The target is a DUF5348 domain-containing protein from Enterococcus.

Target sequence: MKNVNEVFQLSKDLSIEIKKAFGNLGFKDDNDFQNIDTSTLSSDEMLSYDELRKAFSNLESFNHILEYLTSPIEFEGTIPESGNGRFVLNNGFEFTSGNRIEALIYNDFLDQMSWVKTSVESNENGYYLVGYRHISLEGLKVRLRK

Starting binder sequence: GEPTADELDDELEEVEAELKEARARGDARAVFERRLAEFAAELEAYRRSGNERLYRNFEVFFDQFLQLGKKYV

All structures and binding changes described here are computed predictions, not measurements.

Should tyrosine in place of the binder's Arg56 be avoided? No, it boosts predicted binding. On helix 3, the arginine rests against the target's Arg100, pairing like charges. Tyrosine keeps that packing, extends it to Lys117, Thr118 and Ser119, and hydrogen-bonds to the Thr118 backbone. A broad, uncharged ring seems to suit this positively charged surface. The variant becomes the working design.

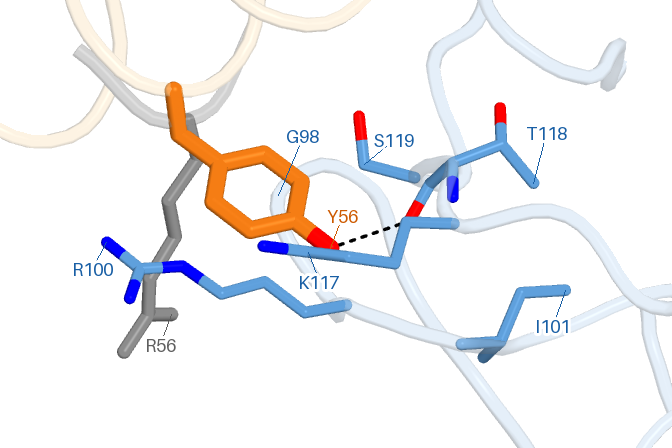
Tyrosine (orange) in place of Arg56 (gray), with target residues including Arg100, Lys117, Thr118 and Ser119 in blue. Dashes in these pictures mark polar contacts in a single prediction; the text follows the consensus of the predictions, so the two can differ.

Would methionine in place of the binder's Glu52 compromise its hold? Yes, the modelled hold weakens. This helix 3 glutamate only grazes the target's Arg100, and methionine finds no lasting partner. The cost may be indirect, since the binder's Tyr56 loses touch with the target's Lys117 and Thr118. Glu52 stays.

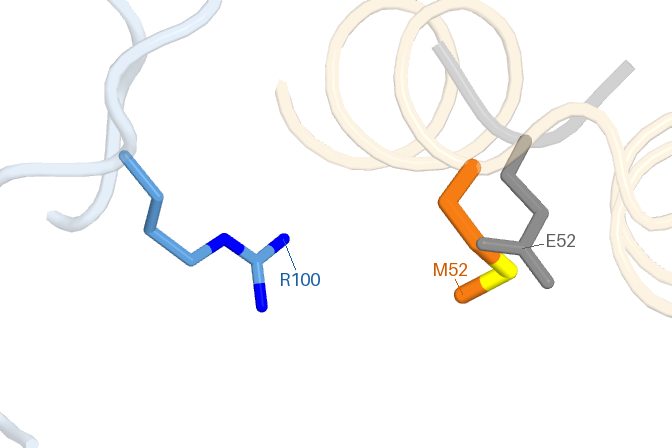
Methionine in place of Glu52, with the target's Arg100.

Does leucine in place of Lys71 make a stronger or weaker binder? Neither; it is predicted to be about on par. Near the end of helix 3, lysine just brushes the target's Asp108, while leucine leans on Phe109. This peripheral hydrophobic contact apparently adds little, so the working design keeps lysine.

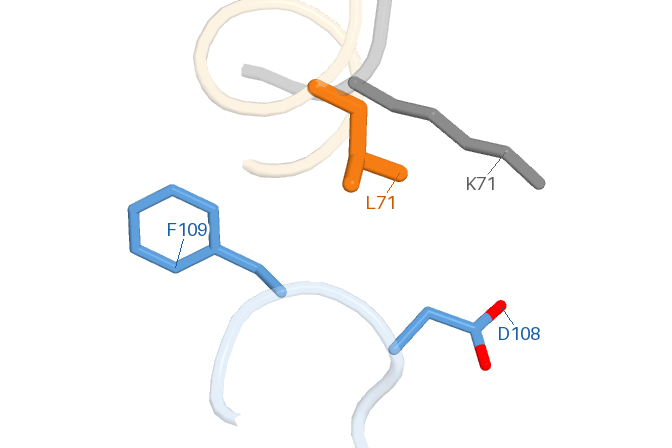
Leucine in place of Lys71, with the target's Asp108 and Phe109.

If we put asparagine in place of the binder's Gln64, do we lose affinity? No, the prediction is a gain. On helix 3, glutamine packs against the target's Tyr132 and hydrogen-bonds to it and to the Gly131 backbone. Asparagine retains only the Tyr132 bond, so local contacts do not explain the gain. The shorter amide may let the binder settle better, as its Arg47, Arg53 and Gln67 pick up the target's Ser61, Ser97 and Asn107, respectively. Asn64 joins the working design.

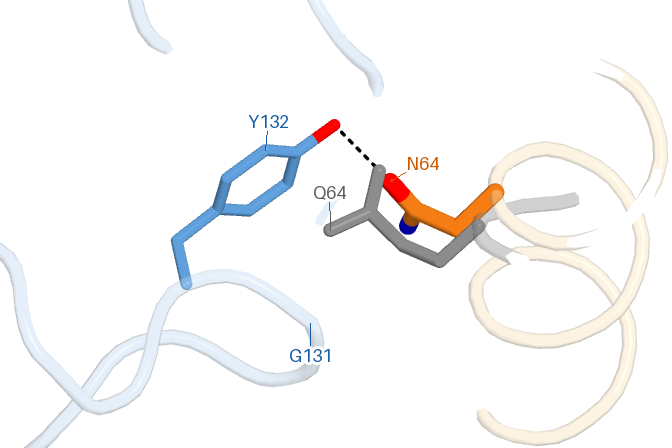
Asparagine in place of Gln64, with the target's Gly131 and Tyr132.

What happens to affinity when the binder takes phenylalanine in place of Glu2 and aspartate in place of both Glu14 and Tyr56? Predicted affinity falls. Positions 2, in a loop, and 14, on helix 1, have no lasting target contact before or after. Asp56 forms a salt bridge with the target's Arg100 but no longer reaches Lys117, Thr118 or Ser119. The missing ring is the likeliest cause, though this round cannot separate the swaps. None is kept.

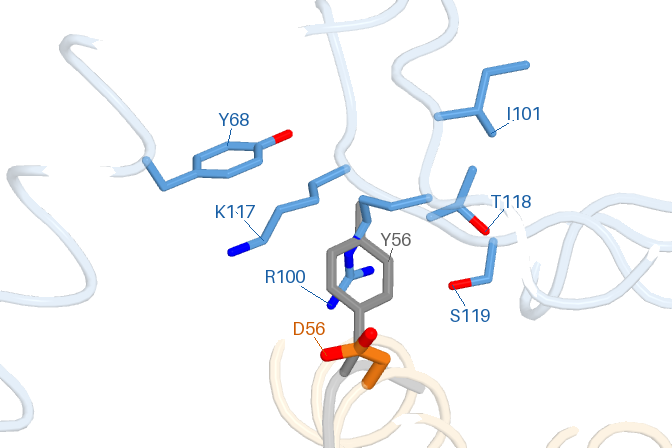
Aspartate in place of Tyr56, with target residues including Arg100, Lys117, Thr118 and Ser119.

True or false: with arginine in place of its Lys71, the binder no longer binds as well as the working design. False; it is expected to bind about as well. In the working design, Lys71 now forms a salt bridge with the target's Asp108, and arginine supplies the same charge and bridge. Lysine stays.

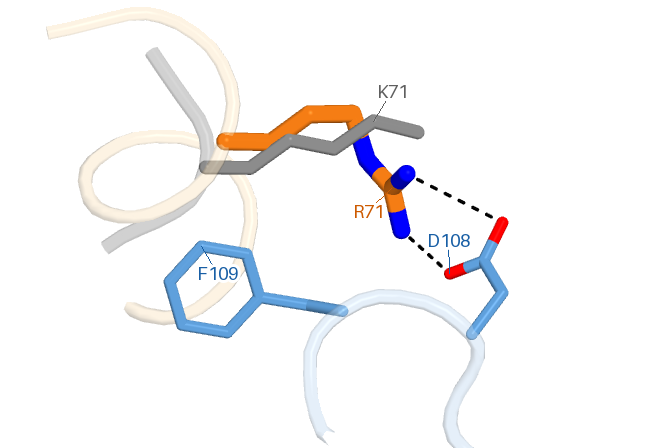
Arginine in place of Lys71, with the target's Asp108 and Phe109.

Should we avoid combining phenylalanine in place of Tyr56, glutamine in place of Glu59 and isoleucine in place of Val60 on the binder's helix 3? Not necessarily; the set is predicted to be neutral. Phenylalanine still covers the target's Arg100, Lys117 and Ser119, but lets go of Thr118. Glutamine trades a salt bridge to Lys117 for a hydrogen bond, and isoleucine packs against Thr118 and Val130 as valine does. These conservative swaps seem to preserve what matters, though their effects could cancel. The working design is unchanged.

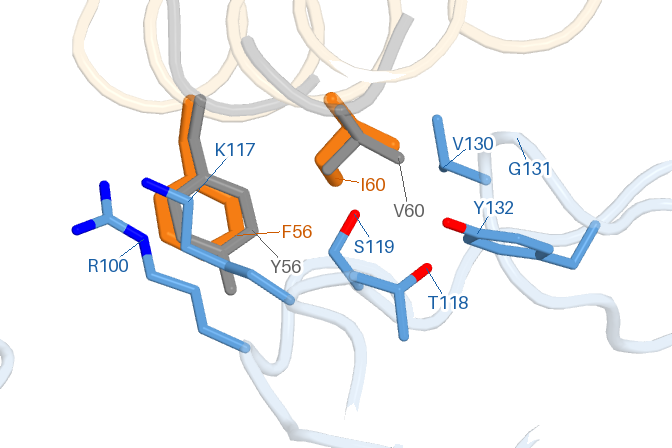
Phenylalanine in place of Tyr56 and isoleucine in place of Val60, with target residues including Arg100, Thr118 and Val130.

Would threonine in place of the binder's Val60 loosen its grip? Yes, the computed grip is weaker. Threonine still meets the target's Val130 but loses Thr118, and the binder's Tyr56 slips off Lys117 and Thr118. Since the two side chains have similar shapes, the polar hydroxyl is probably what suits this spot poorly. Valine remains.

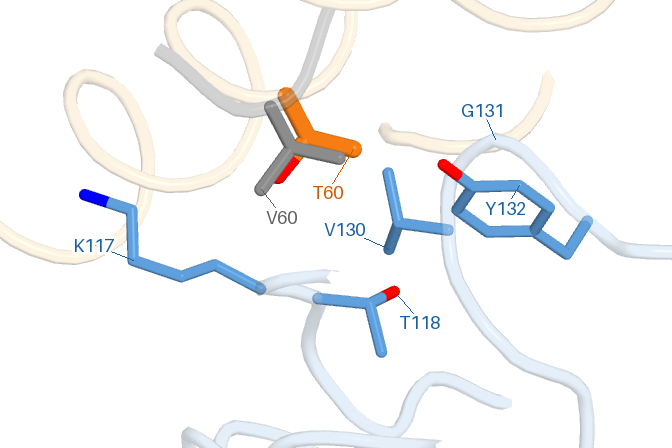
Threonine in place of Val60, with target residues including Thr118 and Val130.

Is the binder stronger or weaker with alanine in place of its Lys70? Neither, according to the prediction. Both side chains rest against the target's Phe109 from late in helix 3, suggesting that lysine's length and charge contribute little. The swap is not adopted.

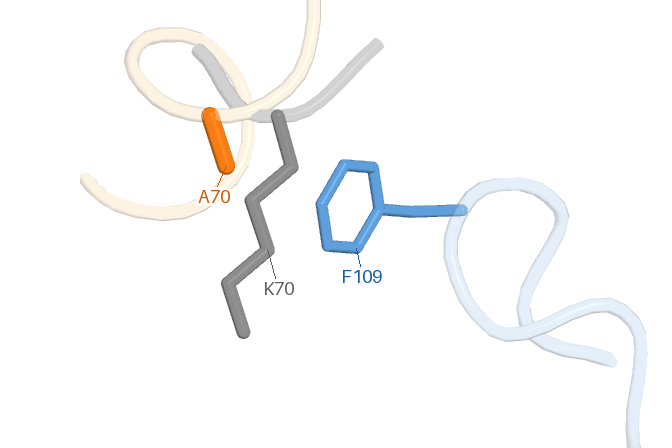
Alanine in place of Lys70, with the target's Phe109.

If serine goes in place of the binder's Tyr56, do we lose affinity? Yes, predicted affinity falls sharply. Serine touches the target's Arg100 and hydrogen-bonds to it and Ser119, but loses Lys117 and Thr118. The binder's Asn57 also loses its bond to Ser119. A hydroxyl apparently cannot replace the ring's broad coverage, and tyrosine stays.

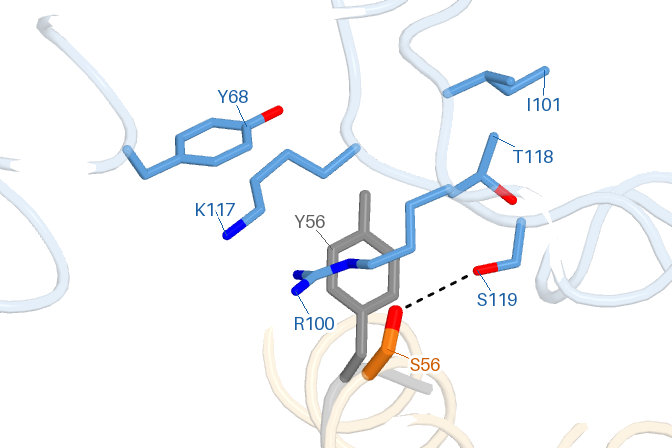
Serine in place of Tyr56, with target residues including Arg100, Lys117, Thr118 and Ser119.

What does valine in place of the binder's Asp6 do to affinity? It falls steeply in the prediction. From helix 1, aspartate packs against and hydrogen-bonds to the target's Asn123 and Tyr128, and forms a salt bridge with Arg133. Valine, with no polar group on its side chain, only skims Tyr128 and Arg133. Losing this network probably explains the drop, so Asp6 is retained.

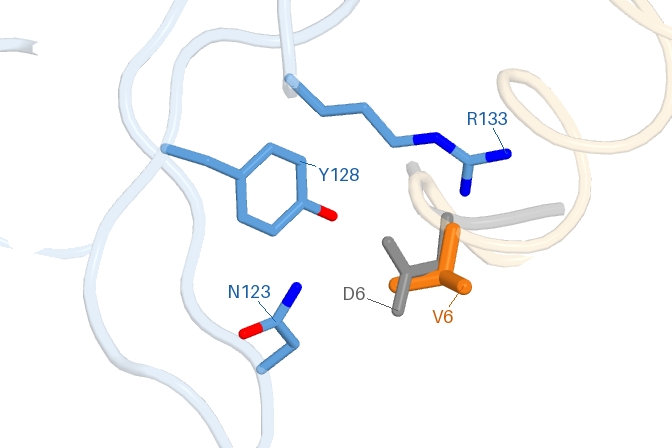
Valine in place of Asp6, with the target's Asn123, Tyr128 and Arg133.

True or false: glutamine in place of its Ala5 leaves the binder binding less well. True; it is predicted to bind much less well. On helix 1, alanine sits against the target's Glu121. Glutamine also reaches Tyr128 and Val130, but the binder's Asp6 loses its hold on Tyr128. The larger side chain seems to crowd out its more valuable neighbor. Alanine stays.

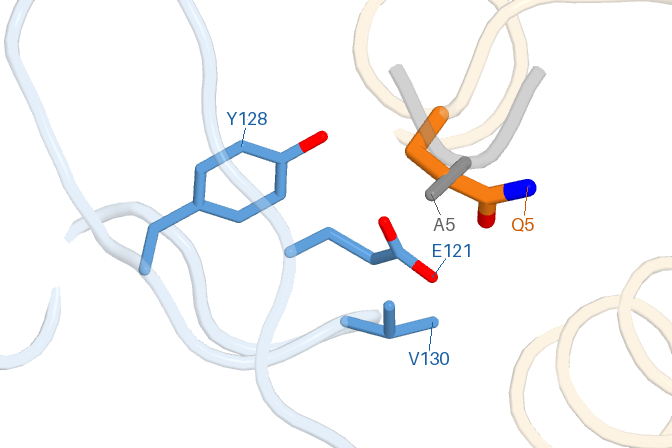
Glutamine in place of Ala5, with the target's Glu121, Tyr128 and Val130.

Should a binder with leucine in place of Arg47, isoleucine in place of Asn57 and valine in place of Asn64 be avoided? Yes, modelled binding drops greatly. On helix 2, Arg47 hydrogen-bonds to the target's Ser57 and Ser61 and pairs with Glu60, whereas leucine engages nothing steadily. On helix 3, Ile57 packs against the target's Glu121 and Val130 but gives up hydrogen bonds to Ser119 and Glu121. Val64 touches Tyr132 without bonding to it. Packing seems a poor substitute for these polar links, though no single swap can be blamed. All are discarded.

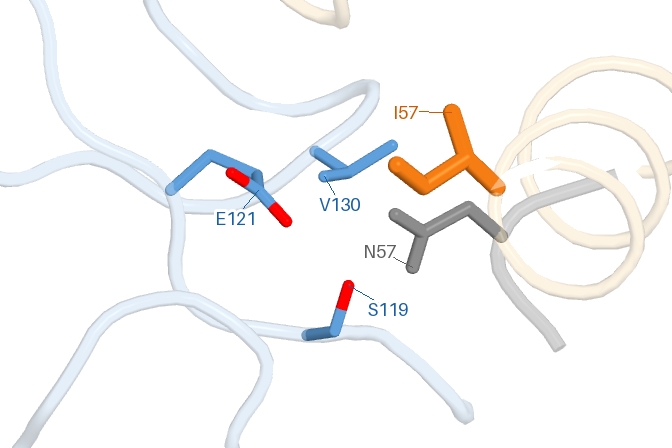
Isoleucine in place of Asn57, with the target's Ser119, Glu121 and Val130.

Would leucine in place of the binder's Tyr56 compromise its hold? Yes, a weaker hold is predicted. Leucine packs only against the target's Arg100, leaving Lys117, Thr118 and Ser119 behind. Hydrophobicity alone seems insufficient without a ring's flat breadth. The working design keeps tyrosine.

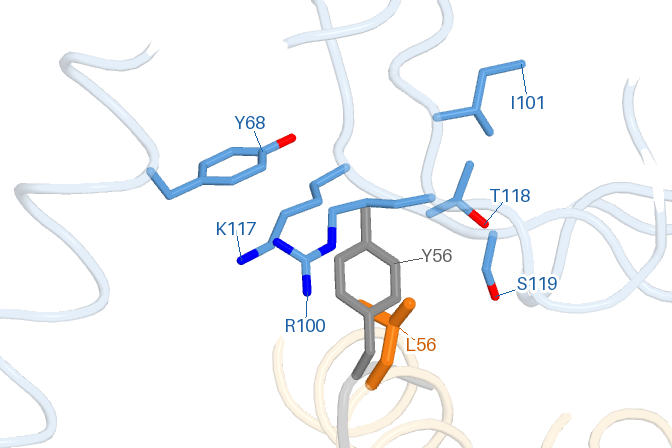
Leucine in place of Tyr56, with target residues including Arg100, Lys117, Thr118 and Ser119.

Do glutamine in place of Leu12, tryptophan in place of Tyr56 and glutamate in place of Asp63 make a stronger or weaker binder? Stronger, the prediction says. On helix 1, leucine hardly meets the target's Gly131, while glutamine packs against it and hydrogen-bonds to its backbone. Tryptophan keeps the contacts with the target's Arg100, Lys117 and Thr118, leaves Ser119 and reaches Tyr68. Position 63, on helix 3, stays clear of the target either way. The new bond and the larger ring are both plausible contributors, but neither is tested alone. All three swaps enter the working design.

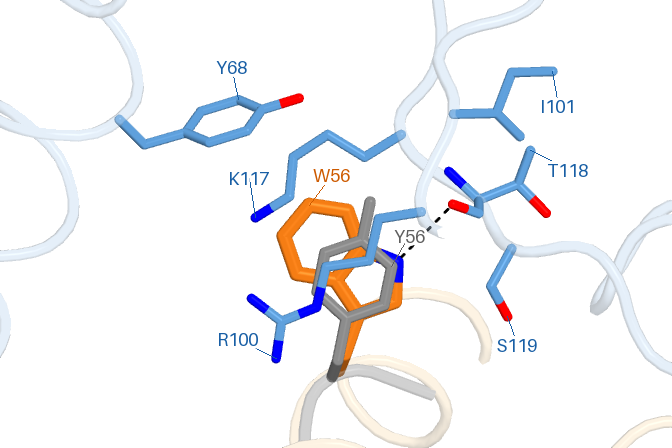
Tryptophan in place of Tyr56, with target residues including Tyr68, Arg100, Lys117 and Thr118.

If the binder takes glutamate in place of Trp56, tryptophan in place of Asn57 and leucine in place of Asn64, do we lose affinity? Yes, computed affinity falls a long way. Glu56 forms a salt bridge with the target's Arg100 but abandons Tyr68, Lys117 and Thr118. Trp57 offers packing without the hydrogen bonds to Ser119 and Glu121. Leu64 likewise replaces bonds to Tyr132 and the Gly131 backbone, which Asn64 now also reaches, with packing alone. Any of these losses could contribute, and the swaps are dropped.

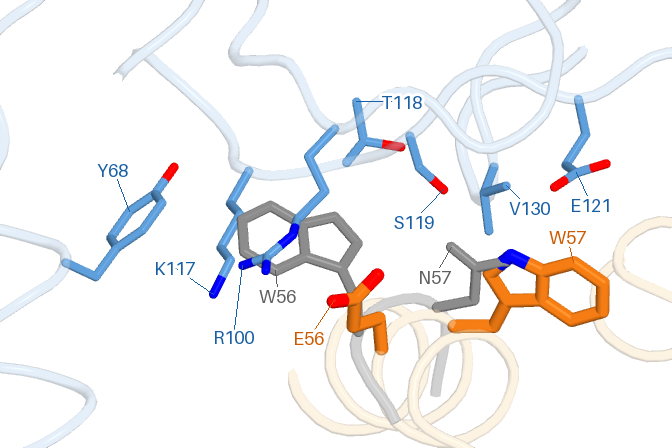
Glutamate in place of Trp56 and tryptophan in place of Asn57, with target residues including Tyr68, Arg100, Ser119 and Glu121.

The best design overall carries Gln12, Trp56, Glu63 and Asn64. It is predicted to bind far better than the starting binder, with a confidently modelled interface.

Final binder sequence: GEPTADELDDEQEEVEAELKEARARGDARAVFERRLAEFAAELEAYRRSGNERLYWNFEVFFENFLQLGKKYV

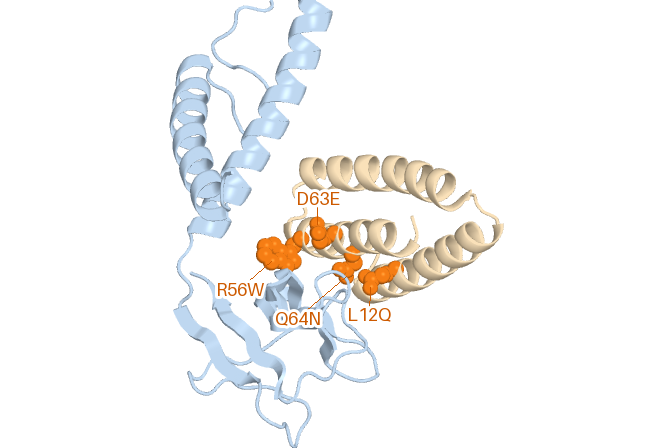
The whole final complex, with the target pale blue, the binder pale orange and the side chains that differ from the start as orange spheres.

Against this target, the predictions favor an aromatic ring at binder position 56, spread over the target's Arg100, Lys117 and neighbors, with a nonpolar side chain at binder position 60 against the target's Val130. On helix 1, they favor a small residue at 5 beside Asp6, which engages the target's Asn123, Tyr128 and Arg133. The binder's Asp10 and Glu13 also pair with that arginine, though neither is varied.

The predictions prefer asparagine to glutamine at binder position 64, facing the target's Gly131 and Tyr132, and favor keeping Glu52. The binder's Gln12, Arg47 and Asn57 make polar links that look useful, on evidence from combined swaps only, while positions 70 and 71 tolerate the changes tried. The predictions argue against small, aliphatic or acidic residues at 56, bulk at 5, a hydroxyl at 60, and trading hydrogen bonds for hydrophobic packing.